Worked Problems: A Minibinder for a DM13 Domain-Containing Protein

R35 is the residue to notice first on this target, a DM13 domain-containing protein known from marine sediment metagenome sequence. It is a positively charged side chain beside a largely greasy surface: F37, L39, L78 and M115 lie in or near the strands, while the loop from I11 to H18 offers exposed backbone and one acidic residue, D14. What should a binder place against each part?

Our binder is an 83-residue minibinder. In the starting design, helix 1 reaches the loop through L7 and R11. Strand 3, residues 72 to 76, runs along the same loop, and L74 sits over I11, V16, H18, L39 and Y113. D53, E55 and D56, in a binder loop, form salt bridges with R35.

Nothing here was measured: the structures are models, and the binding effects are predictions scored from those modelled interfaces. Each variant is compared with the reference, meaning the best design so far.

Target sequence: MAREDLTLNAITTDGVVHTPVAAAADGNMFRNSGRLFLLVTNAHGSEARTLTFPTPSQIGGLDIEDPAVVVAAGTTMLIGPFRPLLFNQVSGDDIGRVYIDYNDAADLIVAMYQM
Starting design, the first reference: SEEERKLKKARKETLKIAKAAYRKTNREFDDFVEAFEEALKKKGYKLIRVVFDEEDPDGEFLIAVETSDGGVYLFRPRLDEED

The predicted pose of the binder on its target:
Amino acid sequence: MAREDLTLNAITTDGVVHTPVAAAADGNMFRNSGRLFLLVTNAHGSEARTLTFPTPSQIGGLDIEDPAVVVAAGTTMLIGPFRPLLFNQVSGDDIGRVYIDYNDAADLIVAMYQM
Amino acid sequence: SEEERKLKKARKETLKIAKAAYRKTNREFDDFVEAFEEALKKKGYKLIRVVFDEEDPDGEFLIAVETSDGGVYLFRPRLDEED
């Protein structure tokens, strides 16, 4: 199964209500401008969740380890921004997107915001 | 709607607290965030994050807060301007 796109939500001076969606079991992705922030809530009562943001595979023939963020049980975190030169996919159908992988998508709710 | 009303209340209360904290801490970001979070807690808000936006003259900050009933609201205010 392919990763699901997240829609972008603009933040205005009037403000925006956070209305998240469930994290997709096979991961998410988003079209990245470099001014985006992911708001994630881990609704599990006791277990942490880990989000990984895969970078393009090789620079000069070497793998670069993917950044990971641990979200503690019952917490909400705002993650970002995502530097396009580091995170944006550079080939295939997903050029210009950033990937999000979860160790366990259960009980995660997410929304992407544009600053 | 009820969601819009809650958003407007959260925005108004959050802005008032943020402006006061910003002035009291002489606009030092780390001191501001600490003072802001402490004052928000007294009103029943949880500070999720403050991000300073150096590049956008229309809004200096991204502020995300959670209310005591679990609603989450995001704003892009300028804190150094008069109301």

1. Problem: In what direction, if any, would Y73W/L74F move binding to the target? Both substitutions are in strand 3.
Solution: Downward, and far, by prediction; the reference stays. In it, Y73 rests on V17, while L74 covers I11, V16, H18, L39 and Y113. The variant's interface is not modelled reliably, so its new contacts cannot be read. Perhaps the bulkier aromatic rings crowd the surface, but the pair is not separated here.

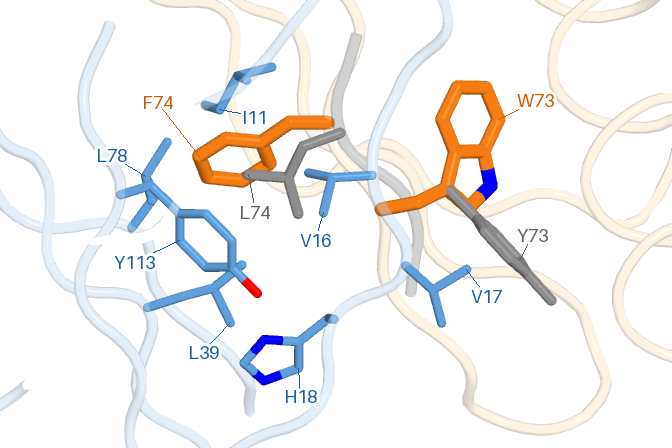
Y73W/L74F near target residues I11, V16, V17, H18, L39, L78 and Y113, with old side chains gray, new ones orange and the target blue. Throughout, dashed lines are the polar contacts of just the one model drawn; the description keeps to bonds found in a majority of the models.

2. Problem: Any binding penalty from P77V, at the end of strand 3?
Solution: None; it is a predicted bonus, and the variant becomes the reference. Neither P77 nor V77 touches the target steadily. Nearby, R76 gains a side-chain H-bond to the backbone of I11, yet V51 and D53 lose M115, and D53 loses its salt bridge with R35. Contacts alone do not settle the matter. One inference is that valine suits a strand better than proline, which has no backbone N-H to offer.

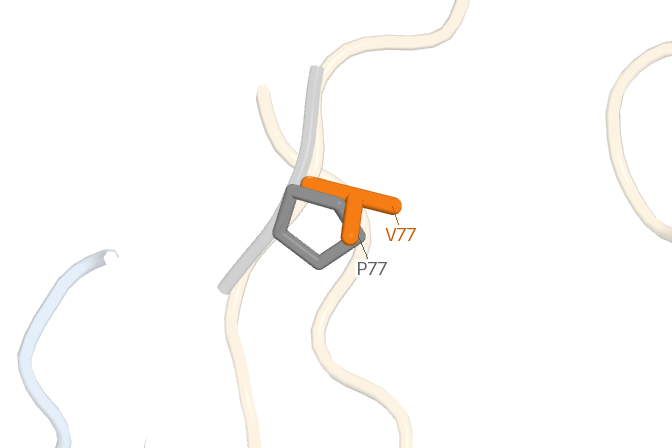
P77V in close-up, with no target residue near enough to be drawn.

3. Problem: True or false: the V72A/Y73F variant would outperform the reference in binding the target.
Solution: False; it is predicted to underperform by a wide margin, and the reference holds. V72, in strand 3, lies against H18 and pairs with it backbone to backbone; its neighbor Y73 covers V17. No dependable pose shows what replaces these contacts. Alanine offers H18 less greasy surface than valine, which may contribute, though the two substitutions came together.

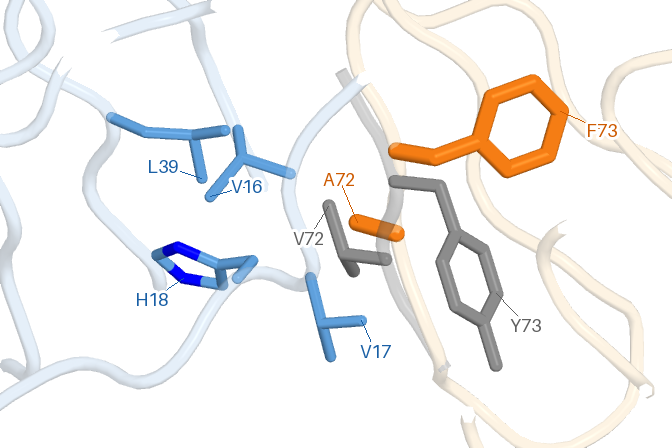
V72A/Y73F laid onto the earlier pose, near target residues V16, V17, H18 and L39.

4. Problem: I only have budget for variants that improve binding. Does R11L/A64M qualify? One site is in helix 1, the other in strand 2.
Solution: It doesn't; predicted binding goes down, and the reference is kept. R11 makes a side-chain H-bond to the backbone of T13 and lies against D14. L11 keeps only the D14 contact. M64 gains L39, and D53 regains R35, but I48 loses T76 and M77, and R49 loses its H-bond to the backbone of L78. A likely factor is that leucine has no charge to set against D14.

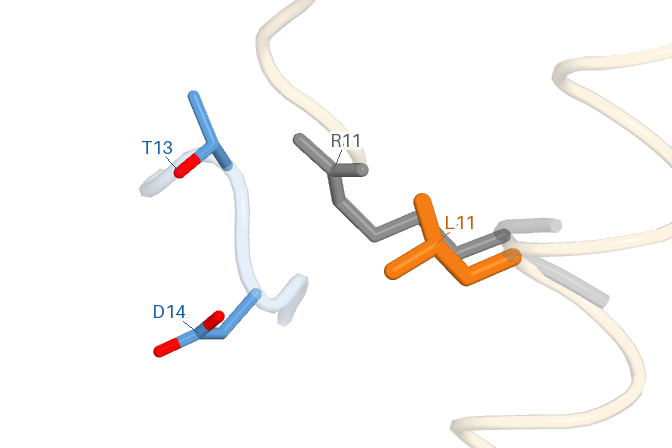
R11L near target residues T13 and D14, with the old binder laid onto the new pose.

5. Problem: In what direction, if any, would E3L/D31A/E60R/R76N move binding? The sites are in helix 1, helix 2, strand 2 and strand 3.
Solution: Far downward, as predicted, so the reference does not change. R76 is the main contact at stake: it bonds to the backbone of I11 and touches I11 and M115. E3 only grazes V17, E60 only grazes T13 and M115, and D31 is clear of the target. With the new interface poorly resolved, the contacts do not explain the drop or say which substitution matters.

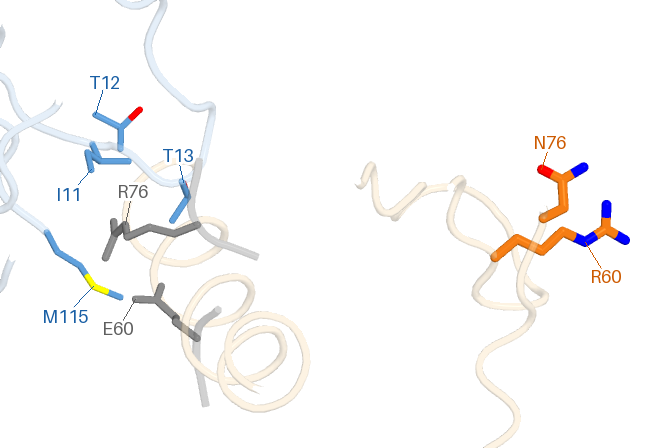
E60R/R76N laid onto the earlier pose, near target residues I11, T12, T13 and M115.

6. Problem: Any binding penalty from E3I/K19R/F52E/R76N? Two sites are in helix 1, one in strand 1 and one in strand 3.
Solution: None; the model predicts a gain, and all four substitutions are carried forward. I3 now sits against V17. N76 keeps the side-chain H-bond to the backbone of I11 and adds a backbone-to-backbone H-bond with T12, while giving up M115. E52 brushes M115, R19 touches nothing, and D53 recovers its salt bridge with R35. Isoleucine plausibly suits greasy V17 better than charged glutamate does, but the credit stays shared. R76N also sat in the previous group, so it does not decide the outcome by itself.

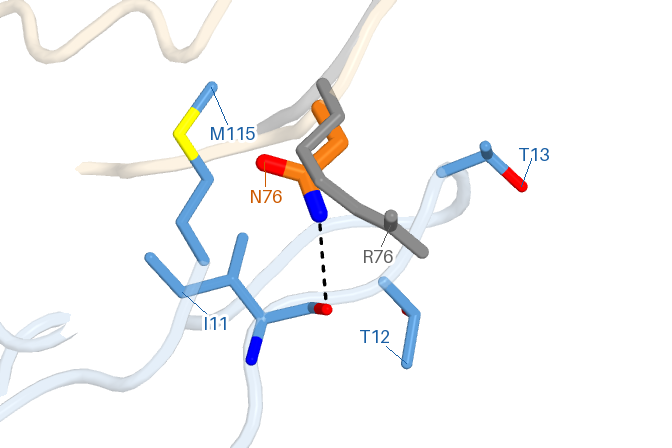
R76N near target residues I11, T12, T13 and M115.

7. Problem: True or false: the V72I/F75W variant, with both substitutions in strand 3, would outperform the reference.
Solution: True; it is predicted to outperform it, and it becomes the reference. I72 retains both the contact and the backbone pairing with H18. W75 still covers G15 and adds a side-chain H-bond to the backbone of D14, while L7 loses V16. Tryptophan can form such a bond and phenylalanine cannot, which may help; the share owed to V72I is unknown.

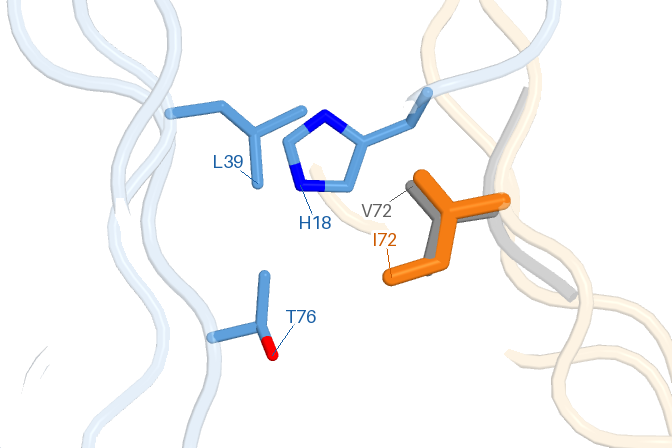
V72I near target residues H18, L39 and T76.

8. Problem: The budget still covers only improvements. Does E54Y/L62A/I72V/L74V qualify? The sites are a loop, strand 2 and, twice, strand 3.
Solution: It doesn't; predicted binding falls a long way, and the reference stands. L62 touches I11, F37 and M115, but A62 reaches only M115. V74 keeps I11, Y113 and the backbone pairing with V16, yet loses side-chain contact with V16 and L39. V72 keeps its H18 contacts, Y54 touches nothing, and R49 loses its H-bond to the backbone of G80. Smaller side chains at 62 and 74 probably cover less greasy surface, although neither was tested alone.

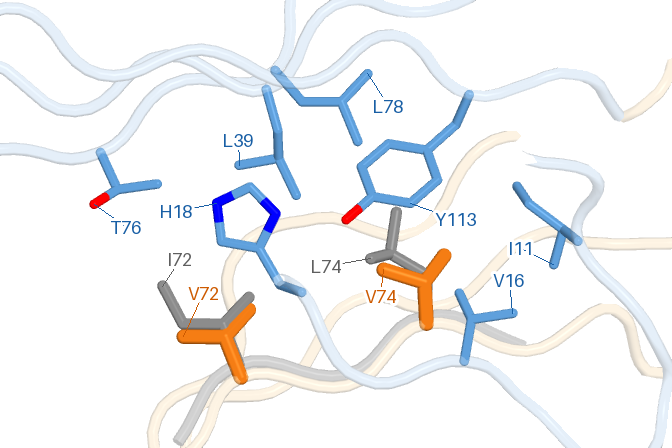
I72V/L74V near target residues I11, V16, H18, L39, T76, L78 and Y113.

9. Problem: In what direction, if any, would K24E, in helix 1, move binding?
Solution: No direction; predicted binding stays about where it was, and the reference is retained. Neither lysine nor glutamate touches the target here. Even a reversal of charge seems to matter little at this distance.

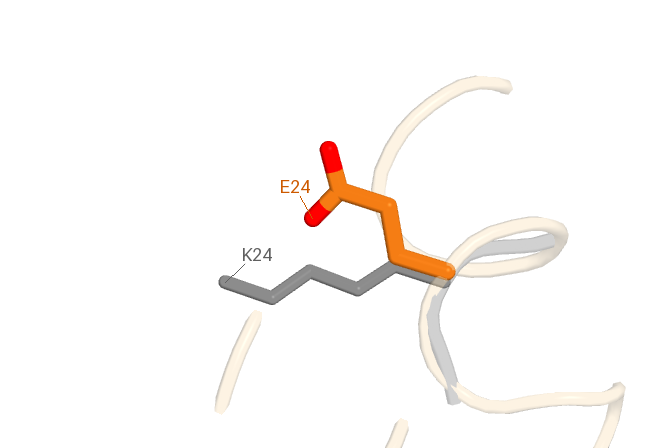
K24E in close-up, with no target residue near enough to be drawn.

10. Problem: Any binding penalty from R11E/E52V/E54D/L74F? These sites span helix 1, strand 1, a loop and strand 3.
Solution: Yes, a large one is predicted, and the reference survives. R11 holds the backbone of T13 and lies beside D14, while L74 covers I11, V16, L39 and Y113. E52 merely grazes M115, and E54 has no steady contact. The new pose is too uncertain to read. E11 would put negative charge near negative D14, a plausible cost, but four substitutions share the result.

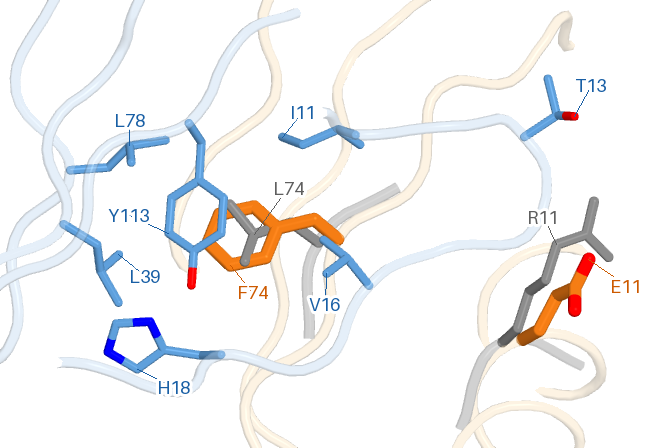
R11E/L74F near target residues I11, T13, V16, H18, L39, L78 and Y113.

11. Problem: True or false: the Y73W variant, a single substitution in strand 3, would outperform the reference.
Solution: False; it is predicted to underperform, and the reference remains. W73 still covers V17, as Y73 did, but L7 in helix 1 loses its own contact with V17. The larger tryptophan may crowd out its neighbor. Because this substitution stands alone, the predicted loss belongs to it.

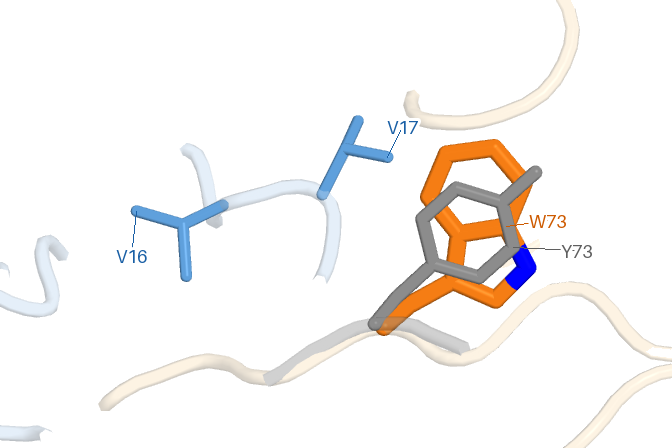
Y73W near target residues V16 and V17.

12. Problem: I can still pay only for better binders. Does F36L/S68K qualify? F36 is in helix 2, and S68 is in a loop.
Solution: It doesn't; predicted binding drops far, and the reference is unchanged. Neither site touches the target before or after. The one listed change is elsewhere: W75 loses its H-bond to the backbone of D14. That seems thin support for so large a fall, so the cause stays open.

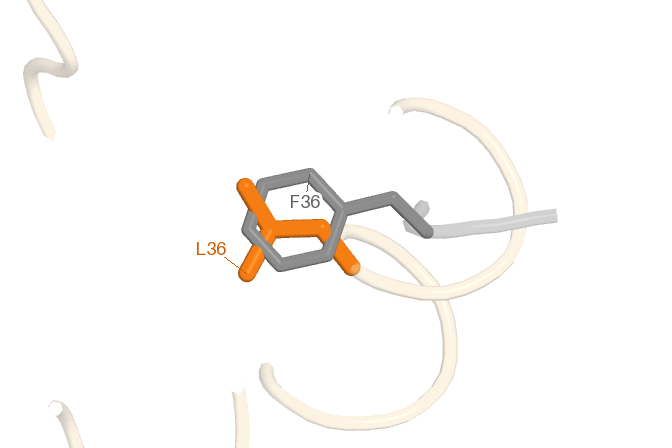
F36L in close-up, with the old binder laid onto the new pose and no target residue near enough to be drawn.

13. Problem: In what direction, if any, would E54G/L74E move binding? One site is in a loop, the other in strand 3.
Solution: Sharply downward, by prediction, leaving the reference in place. E54 has no steady target contact, whereas L74 covers I11, V16, L39 and Y113. The replacement interface is not modelled with confidence. A charged glutamate is poorly matched to that mostly greasy patch, which makes L74E the likelier culprit, though not a proven one.

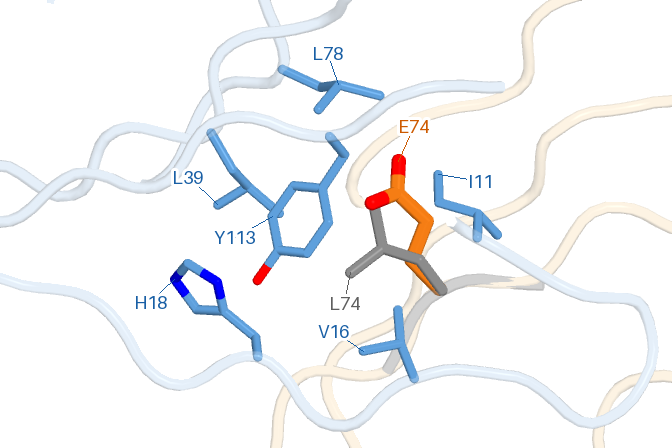
L74E laid onto the earlier pose, near target residues I11, V16, H18, L39, L78 and Y113.

14. Problem: Any binding penalty from K41A, in helix 2?
Solution: None, and no bonus either: the prediction is about level, and the reference is kept. Neither side chain touches the target, so losing the lysine's length and charge costs no contact.

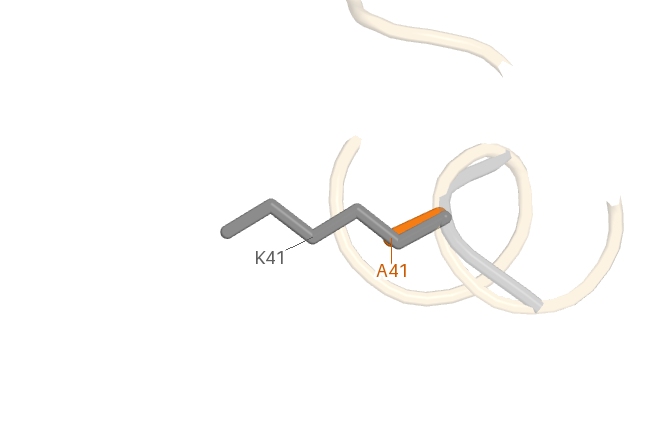
K41A in close-up, with no target residue near enough to be drawn.

15. Problem: True or false: the Y73V/L74W variant, changed at two neighboring sites in strand 3, would outperform the reference.
Solution: False; it is predicted to fall far short, and the reference stays. Y73 covers V17, and L74 covers I11, V16, L39 and Y113, but the variant's own contacts cannot be trusted. W74 is much larger than leucine and may not fit the same patch. Y73V could also contribute.

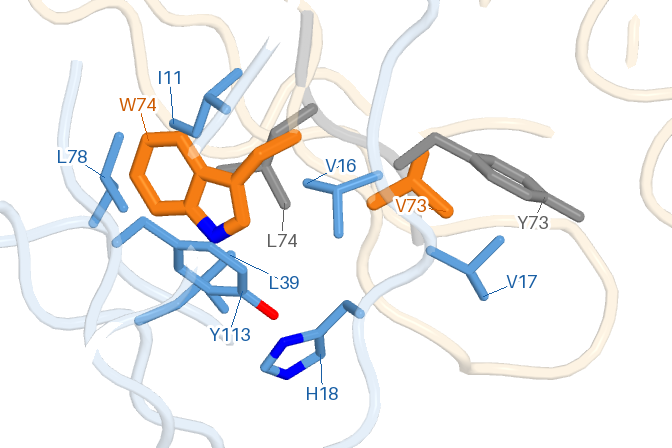
Y73V/L74W laid onto the earlier pose, near target residues I11, V16, V17, H18, L39, L78 and Y113.

16. Problem: With money only for gains, does T67D/Y73F qualify? T67 is in strand 2, and Y73 is in strand 3.
Solution: It doesn't; predicted binding is flat, and the reference carries on. F73 still covers V17, and position 67 stays clear of the target. W75 loses its H-bond to the backbone of D14, apparently at little net cost. The ring at 73 probably matters more than tyrosine's hydroxyl.

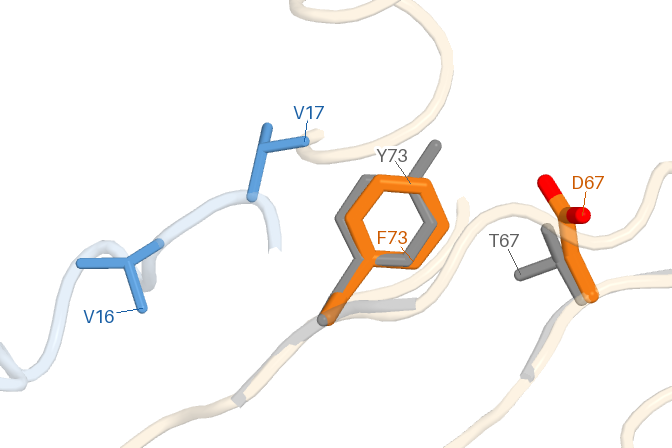
T67D/Y73F near target residues V16 and V17.

17. Problem: In what direction, if any, would E38K, in helix 2, move binding?
Solution: Neither way; the prediction is roughly a tie, and the reference is not replaced. Glutamate and lysine alike stay clear of the target, so the reversed charge has no direct partner there.

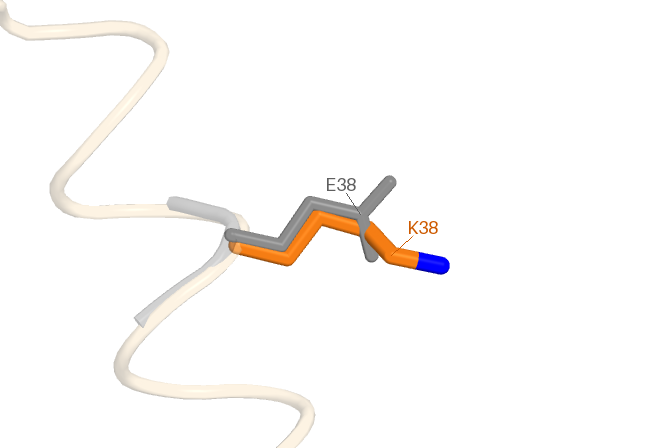
E38K in close-up, with no target residue near enough to be drawn.

18. Problem: Any binding penalty from R11H/E52I/E54R/L62A? The sites are in helix 1, strand 1, a loop and strand 2.
Solution: Yes, a severe one is predicted, and the reference holds. At stake are R11's H-bond to the backbone of T13, its contact with D14, and L62's cover over I11, F37 and M115. E52 and E54 contribute little directly. No reliable new pose emerges. Alanine's smaller greasy surface at 62 may be part of the cost, but the group cannot be untangled.

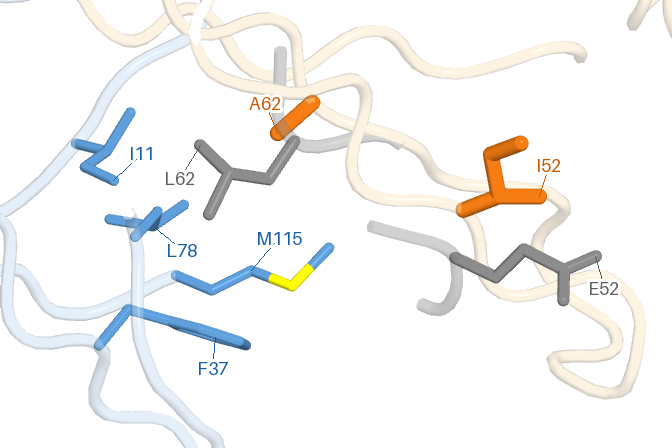
E52I/L62A laid onto the earlier pose, near target residues I11, F37, L78 and M115.

19. Problem: True or false: the E54L/E55Y/A64F/Y73R variant would outperform the reference. Two sites are in a loop, one is in strand 2 and one in strand 3.
Solution: False; it is predicted to trail far behind, so the reference is not replaced. Y55 still touches R35 but loses E55's salt bridge, since tyrosine lacks the negative charge. F64 gains I11, and R73 remains on V17, while L54 touches nothing. Elsewhere, I3 loses V17, and R49 and N76 lose their H-bonds to the backbones of G80 and I11. The damage is spread too widely to assign to one substitution.

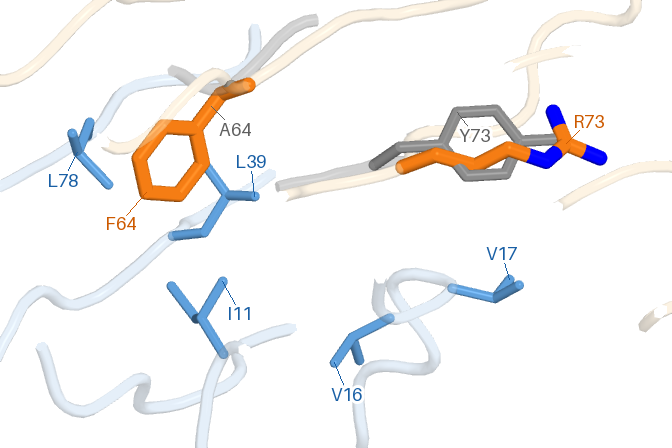
A64F/Y73R near target residues I11, V16, V17, L39 and L78.

The best design is therefore the reference set by V72I/F75W, which also carries P77V and E3I/K19R/F52E/R76N. It is predicted to bind far better than the starting design.

Final design: SEIERKLKKARKETLKIARAAYRKTNREFDDFVEAFEEALKKKGYKLIRVVEDEEDPDGEFLIAVETSDGGIYLWNVRLDEED

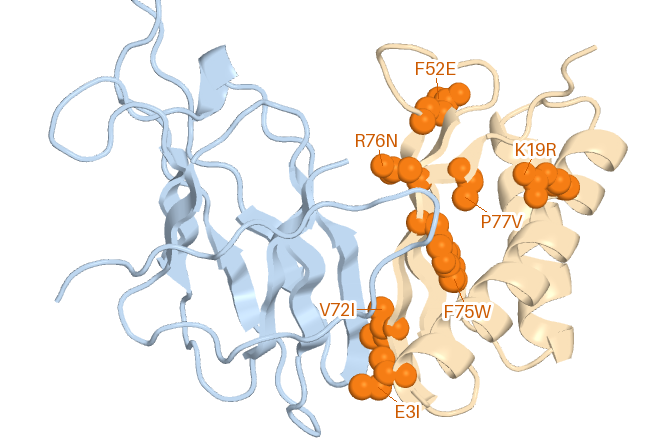
The whole final complex, with the target pale blue, the binder pale orange and the side chains that differ from the start shown as orange spheres.

What does this target want from a binder? The predictions favor strand 3 along the I11 to H18 loop. Position 74 wants leucine: phenylalanine, valine, glutamate and tryptophan all appeared in variants that fell far, though never alone. Position 73 favors a tyrosine-sized ring over V17; phenylalanine was tolerated in one pair, while tryptophan alone was worse. At 72, valine and isoleucine both keep H18, and alanine is a doubtful choice. Tryptophan at 75 and asparagine at 76 belong to improved groups, so their separate worth is unknown.

Around that strand, keep a positively charged, H-bonding side chain at 11 for T13 and D14, and a full-sized greasy one at 62 for I11, F37 and M115. Acidic residues at 53 and 55 suit R35. A greasy residue at 3 is reasonable beside V17. The evidence at 11, 62 and 55 comes only from combined substitutions, so it remains suggestive.

The predictions advise against charge on the greasy patch under 74, extra bulk at 73, and trimming at 62. Positions 24, 38 and 41 look free to vary. Distance from the target is no guarantee of safety, however: P77V helped and F36L/S68K hurt, all without direct contact.